Designing a nanobody against a bacterial DUF4258 protein

The target is a bacterial DUF4258 domain-containing protein, possibly shown here as a single domain.

Target sequence: MNDIVAIVKKIKNRQYEFSKHAVDQTISRDISVSEVEQAISDNAVIIEDYPNDKYGPSCLILGYTQNGRPLHIQCSYPSRWLIKIITLYQPNPELWLENRVRKSK

The site spans the target's strand from Val45 to Tyr50, helical Asp3 and Ile4, and loop residues Asn2, Pro51, Tyr77, Leu97, Glu98 and Arg100 to Lys103. The binder is a nanobody, numbered sequentially rather than by an antibody scheme; its recognition loops are CDR1, CDR2 and CDR3.

Starting nanobody: QVQLQESGGGLVQAGGSLRLSCVASGRSISNHTMVWFRQAPGKERKFVAAINSRGTDYAESVKGRFTISRDNAKNTVHLQMNSLKPEDTAVYYCHSSNPPRGEYYWGKGTQVTVSS

Co-folded model of the target and the binder:
Amino acid sequence: MNDIVAIVKKIKNRQYEFSKHAVDQTISRDISVSEVEQAISDNAVIIEDYPNDKYGPSCLILGYTQNGRPLHIQCSYPSRWLIKIITLYQPNPELWLENRVRKSK
Amino acid sequence: QVQLQESGGGLVQAGGSLRLSCVASGRSISNHTMVWFRQAPGKERKFVAAINSRGTDYAESVKGRFTISRDNAKNTVHLQMNSLKPEDTAVYYCHSSNPPRGEYYWGKGTQVTVSS
């Protein structure tokens, strides 16, 4: 219940770090740090849960930038001192229905 | 394998209420993300509400009127729909996802018709 609120708070306080993979994705996908901070805001929601992820427990967040750009951001849960941003991308509408559920196969 | 069956749809006057159920069989959905979508005639499926272990979320058009809930003992998800409007008329579909297993399922839908 409080996980998204805690994640948003940590992002606002700059208590996060990017994985090396996520840094590469910001460059190749043209996603700025500012856009990440805009997307992980009061309207952000956790849309998938990955309790057994290889990087530890993590989740997928759906959020929108100021200009309405949808972003998917995978990050660790807020029990860590720093939230780790693991991967990020703009959801492909061919693969995602309304940016929220996967269109199978 | 999970099979989803929606029920509780019907014809109702504007301002009325309906309670939809989505019963899952085959496997527990207690750790699944469960989503309601709706599809009006000639339109795309649109997000309505979602529930997972981390909370709930609603489309702006239904906030304050609809409530999603889960009954794990009955392997069922509900959508309580209050203050219904003609624009809520649609087929309502239940969707279940379990990303760690790569499993995603749709129900067959239940018709909701709101007359003015």

All structures here are computer models, and their binding effects are predicted, not measured. Every swap is made in the nanobody, starting from the best design so far.

Problem. Evaluate Arg54Tyr in CDR2 against the starting design.

Solution. It probably outperforms the start and is carried forward. Arginine forms salt bridges with target Asp3 and Asp49 and contacts target Ile46 and Tyr77. Tyrosine loses the bridges and Tyr77, but rests against Asp3, Ile46 and Asp49 and hydrogen-bonds to Asp49. A ring with a polar tip apparently suits this partly oily, partly acidic patch.

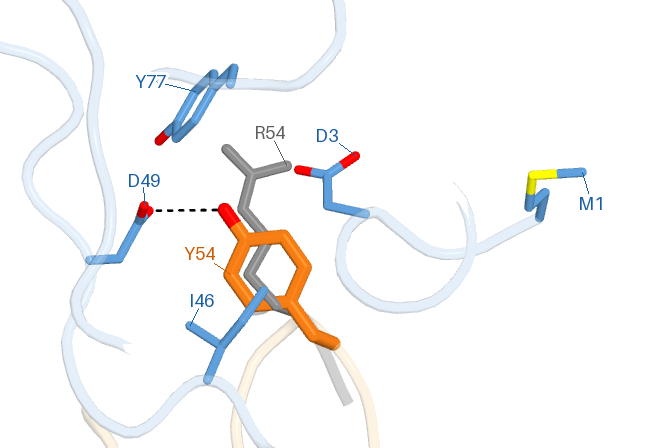
Arg54Tyr near target Asp3, Ile46, Asp49 and Tyr77, with the old side chain gray, the new one orange and target residues blue. Only one of the repeated predictions is pictured each time, with dashes for its possible hydrogen bonds; the discussion ignores those that don't recur across predictions.

Problem. After His95Tyr in CDR3, which way does predicted binding move?

Solution. It falls sharply. Histidine lies against target Val101, whereas tyrosine yields no reliable model of the complex. The larger ring may not fit.

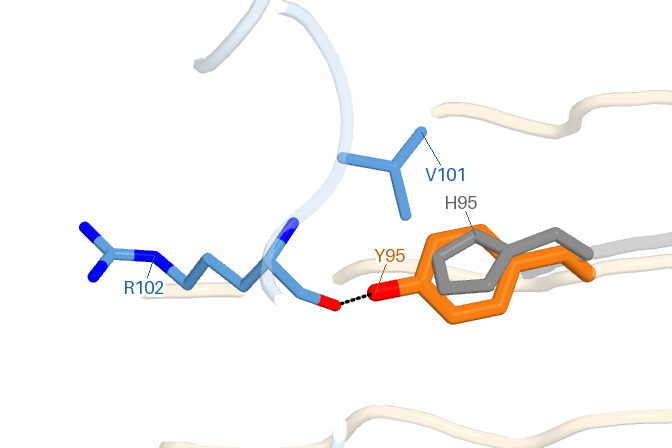
His95Tyr near target Val101 and Arg102.

Problem. Characterise the outcome of Val35Ile in CDR1.

Solution. Predicted binding is greatly impaired. Valine also touches target Val101, and adding just one carbon leaves the binder without a dependable placement, again suggesting tight quarters.

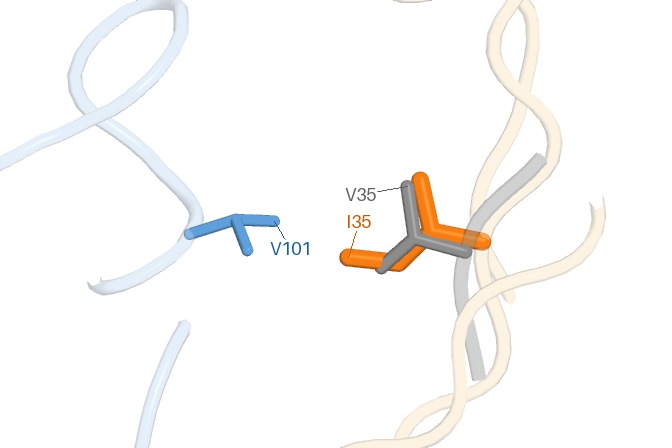
Val35Ile beside target Val101.

Problem. Evaluate His95Arg with Tyr104Phe, both in CDR3.

Solution. The pair probably underperforms the best design so far by a wide margin, and its docking is uncertain. Arginine brings length and charge to the spot beside hydrophobic target Val101, while phenylalanine lacks the hydroxyl of a tyrosine that hydrogen-bonds to target Arg102. Either could be responsible.

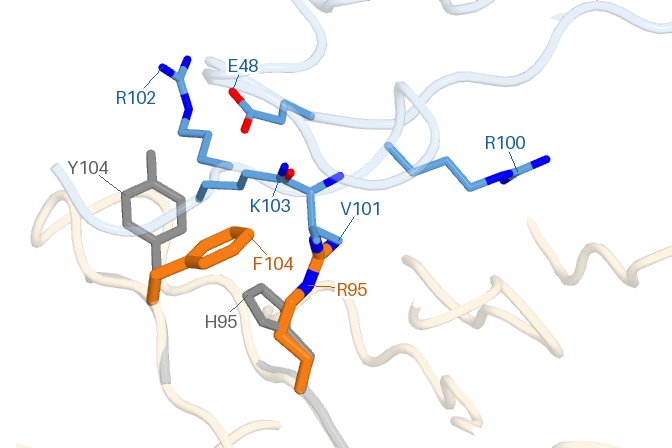
His95Arg and Tyr104Phe laid onto the earlier design's pose, near target Glu48, Val101 and Arg102.

Problem. With Tyr54Arg in CDR2 and Pro99Asn in CDR3, does predicted binding rise or fall?

Solution. It falls. Arginine regains its salt bridges to target Asp3 and Asp49, an arrangement that has already fared worse than tyrosine's. Proline touches target Glu48 and Tyr50, but asparagine keeps only Glu48. Its share of the loss is unclear.

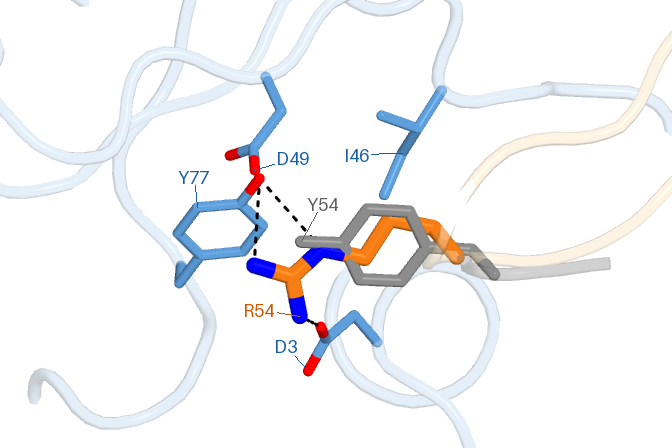
Tyr54Arg near target Asp3, Ile46, Asp49 and Tyr77.

Problem. Characterise the outcome of Thr33Ile in CDR1.

Solution. Predicted binding is severely impaired. Threonine only grazes target Ile47, and although isoleucine seems a natural partner, no convincing complex emerges. The contacts do not explain why.

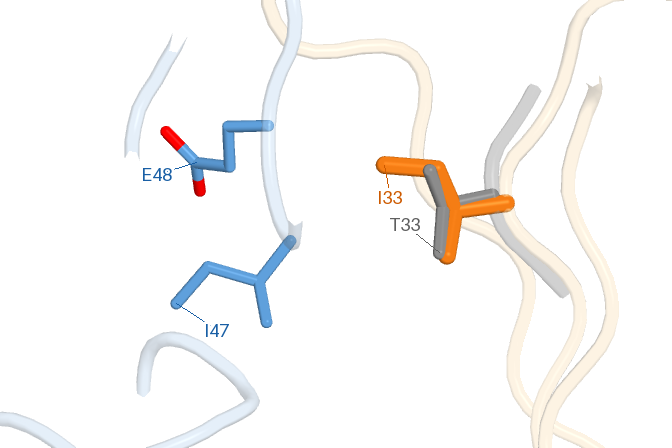
Thr33Ile near target Ile47 and Glu48.

Problem. Evaluate Pro99Ala in CDR3.

Solution. It probably outperforms the best design so far by a wide margin, and is kept. Both residues rest against target Glu48 and Tyr50, so the contacts do not account for the gain. Removing proline's ring may let the loop settle while keeping a small nonpolar group there.

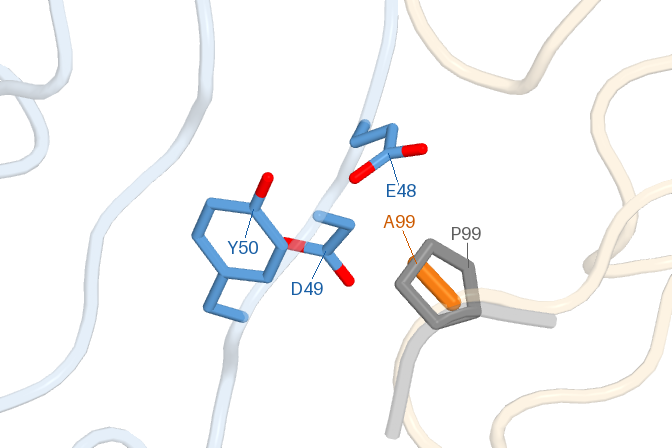
Pro99Ala near target Glu48, Asp49 and Tyr50.

Problem. What happens to predicted binding after Asp57Glu in CDR2?

Solution. It drops steeply. Aspartate touches target Val45 and forms a salt bridge with target Arg100. Glutamate keeps the charge but gives no trustworthy pose, suggesting that side-chain length matters.

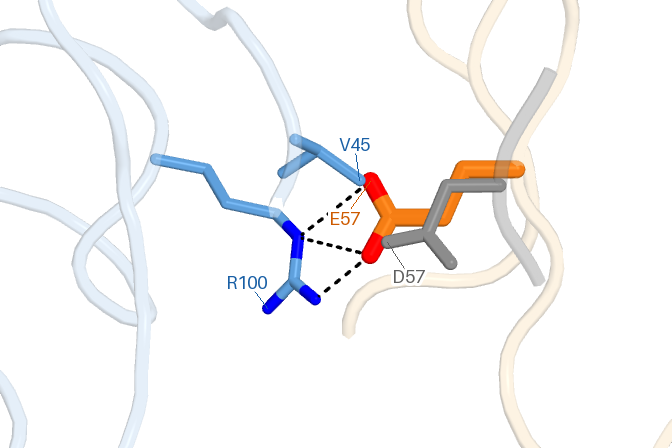
Asp57Glu near target Val45 and Arg100.

Problem. Characterise the outcome of Thr33Arg in CDR1 with Pro100Gly in CDR3.

Solution. Predicted binding improves, and both swaps are carried forward. Where threonine hardly reaches target Ile47, arginine lies against it and hydrogen-bonds to the backbone of target Arg100, despite their like charges. Glycine trades proline's packing against target Asp49 and Pro51 for a backbone-to-backbone hydrogen bond with Asp49. The binder's framework Arg45 also meets target Leu97. Neither swap can be credited alone.

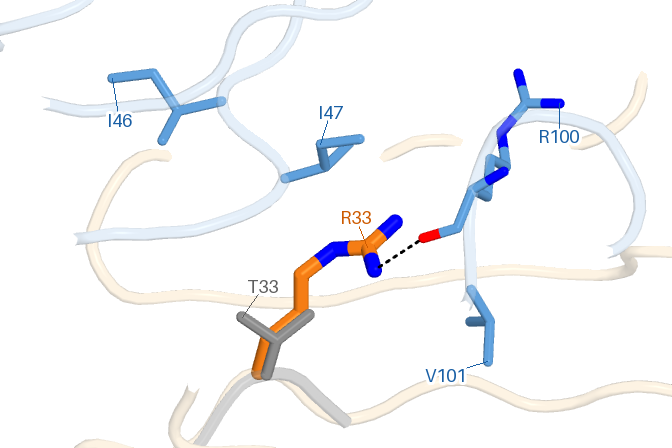
Thr33Arg near target Ile46, Ile47, Arg100 and Val101.

Problem. Evaluate Tyr54Arg in CDR2 with Tyr104Gln in CDR3.

Solution. The pair probably falls far short of the best design so far. Arg54 restores the salt bridges to target Asp3 and Asp49, but loses the packing and backbone hydrogen bond that tyrosine now makes with target Asn2. Gln104 bonds to the backbone of target Arg102 without tyrosine's packing against that residue. Losing both rings may add up.

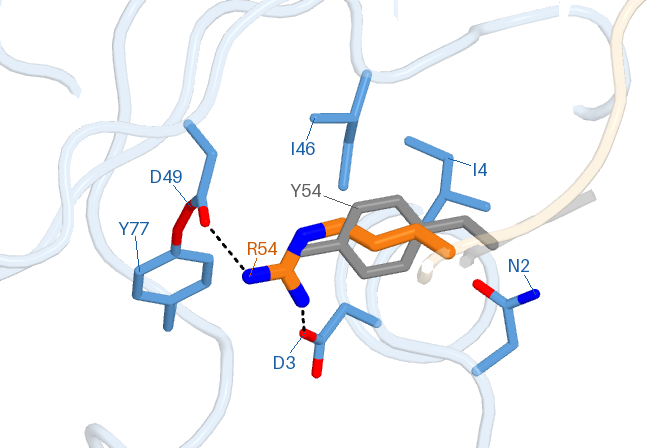
Tyr54Arg near target Asn2, Asp3, Ile46, Asp49 and Tyr77.

Problem. After Gly100Tyr in CDR3, which way does predicted binding move?

Solution. It stays about level, and glycine remains. Tyrosine gains contact with target Pro51, but the backbone bond to target Asp49 disappears, as does the binder's Ala99 contact with target Tyr50. These changes may roughly cancel.

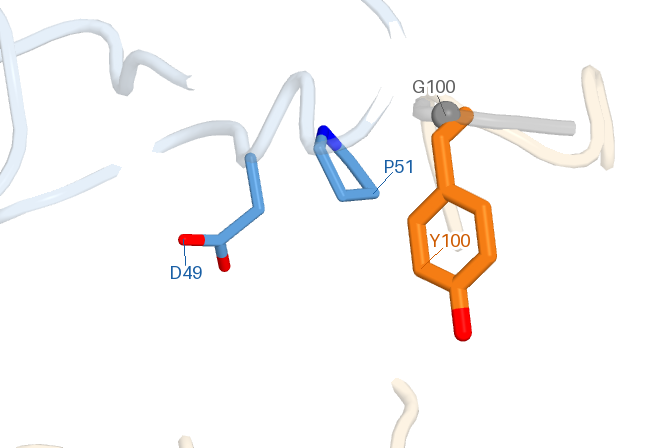
Gly100Tyr near target Asp49 and Pro51.

Problem. Characterise the outcome of Arg33Trp in CDR1 with Tyr54Ser in CDR2.

Solution. Predicted binding is greatly impaired. Tryptophan preserves the contacts with target Ile47 and the backbone of target Arg100. Serine keeps only the backbone hydrogen bond to target Asn2, giving up target Asp3, Ile46 and Asp49. Elsewhere, the binder's Val35 gains target Val101 and its Arg45 loses target Leu97. The missing tyrosine ring is a plausible cause, though not an isolated one.

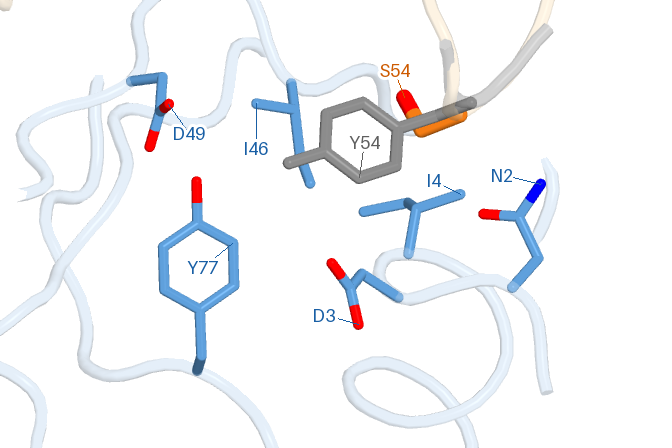
Tyr54Ser near target Asn2, Asp3, Ile46 and Asp49.

Problem. Evaluate Tyr54Phe in CDR2.

Solution. It probably underperforms the best design so far. Phenylalanine still lies against target Asn2, Ile46 and Asp49, but loses target Asp3 and the hydrogen bonds to Asn2 and Asp49. Only the hydroxyl is removed, so that group appears to matter.

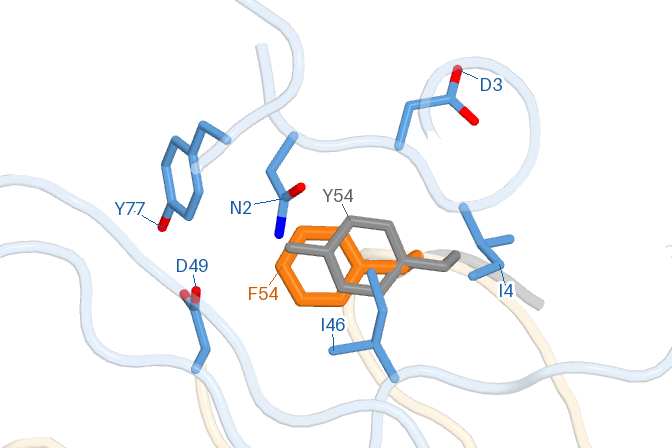
Tyr54Phe near target Asn2, Asp3, Ile46 and Asp49.

Problem. With Ser53Arg in CDR2, does predicted binding rise or fall?

Solution. It holds roughly steady, and serine stays. Serine merely brushes target Asn2, while arginine forms a salt bridge with target Asp49. The cost of immobilising a long side chain and displacing its water may offset the attraction.

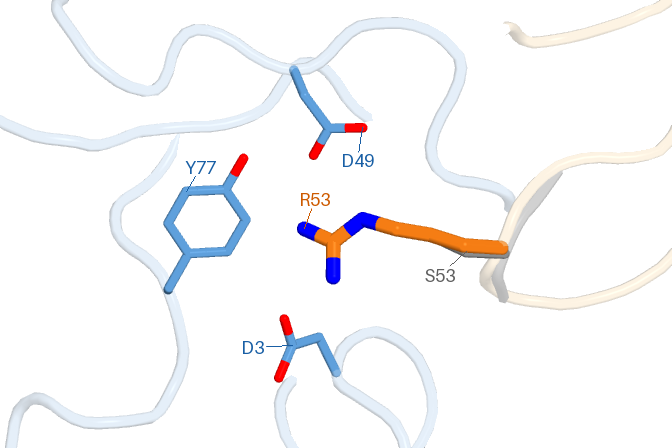
Ser53Arg near target Asp3, Asp49 and Tyr77.

Problem. Characterise the outcome of Tyr54His in CDR2 with His95Met in CDR3.

Solution. Predicted binding is impaired. His54 retains target Asp3, Ile46 and the hydrogen bond to target Asp49, but loses target Asn2. Met95 touches target Val101 as histidine does, perhaps fitting through its flexibility. Elsewhere in the binder, Val35 gains target Val101, Tyr104 bonds to target Glu48, and Ala99 loses target Tyr50. The two swaps' effects cannot be separated.

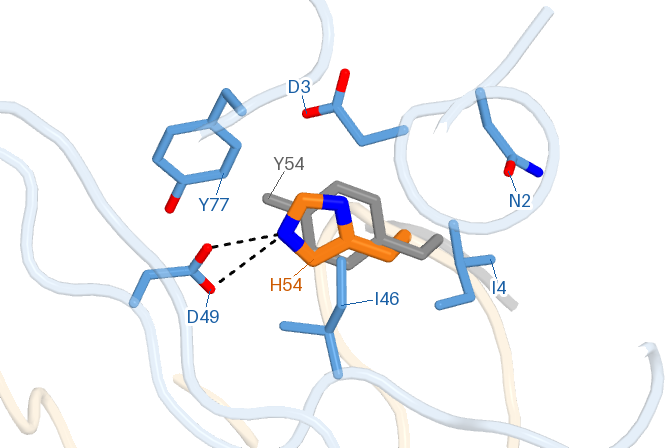
Tyr54His near target Asn2, Asp3, Ile46 and Asp49.

Problem. Evaluate Asp57Leu in CDR2.

Solution. It probably does far worse than the best design so far, with no credible docking. Leucine might suit target Val45, but it cannot replace aspartate's salt bridge to target Arg100.

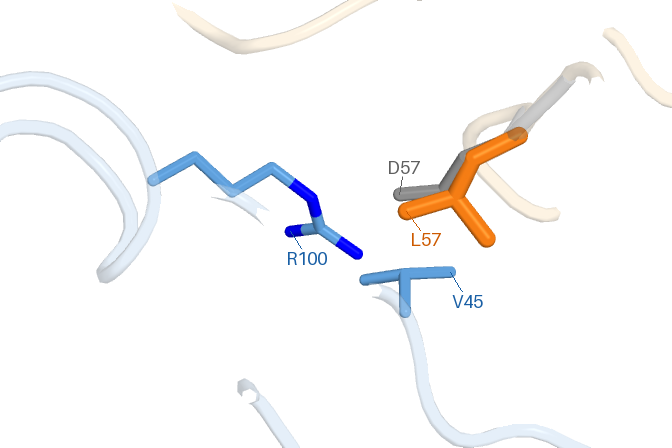
Asp57Leu laid onto the earlier design's pose, near target Val45 and Arg100.

Problem. What happens to predicted binding after Asn52Leu with Asp57Tyr, both in CDR2?

Solution. It drops steeply, and the complex cannot be modelled reliably. Leucine's side chain cannot reproduce asparagine's hydrogen bond to the backbone of target Ile46, and tyrosine removes the charge that pairs with target Arg100. Either loss could suffice.

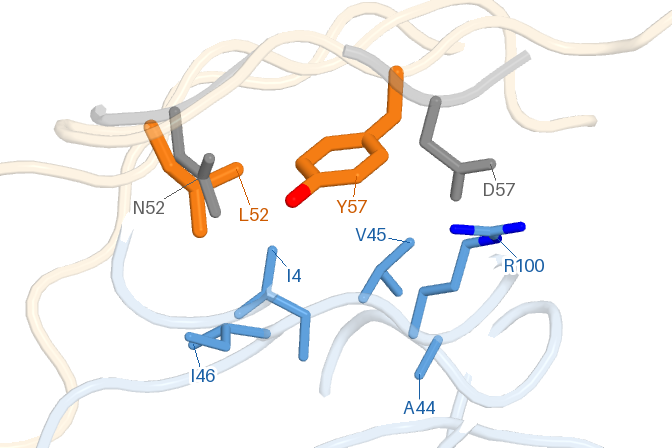
Asn52Leu and Asp57Tyr near target Val45, Ile46 and Arg100.

The best design overall carries Thr33Arg, Arg54Tyr, Pro99Ala and Pro100Gly. Its interface is modelled with confidence, and it is predicted to bind far better than the start.

Final nanobody: QVQLQESGGGLVQAGGSLRLSCVASGRSISNHRMVWFRQAPGKERKFVAAINSYGTDYAESVKGRFTISRDNAKNTVHLQMNSLKPEDTAVYYCHSSNAGRGEYYWGKGTQVTVSS

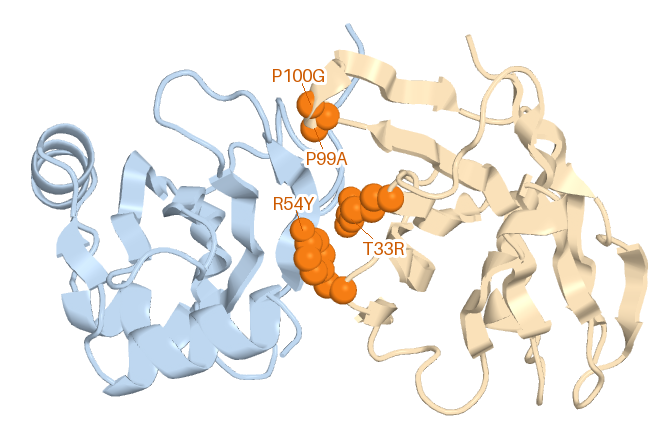
The final complex, with the target pale blue, the binder pale orange and the side chains that differ from the start as orange spheres.

Against this target, the predictions favor a hydroxyl-bearing ring at binder position 54, covering target Ile46 and bonding to Asp49, and a short acid at 57, facing target Arg100. They favor small, nonpolar alanine at 99, against target Glu48 and Tyr50. Binder Arg33 and Gly100 help as a pair, though position 100 also accepts tyrosine.

The favored design retains Asn52 for the backbone of target Ile46 and Tyr104 for target Arg102, though neither is tested alone. Its framework residues Phe37, Phe47 and Trp106, never varied, cover the target loop from Leu97 to Val101.

The predictions argue against enlarging binder Val35 or His95 near target Val101, placing isoleucine at 33, and lengthening or neutralising Asp57. Extra salt bridges to target Asp3 or Asp49 bring no predicted gain; close fit and well-placed hydrogen bonds appear to count for more.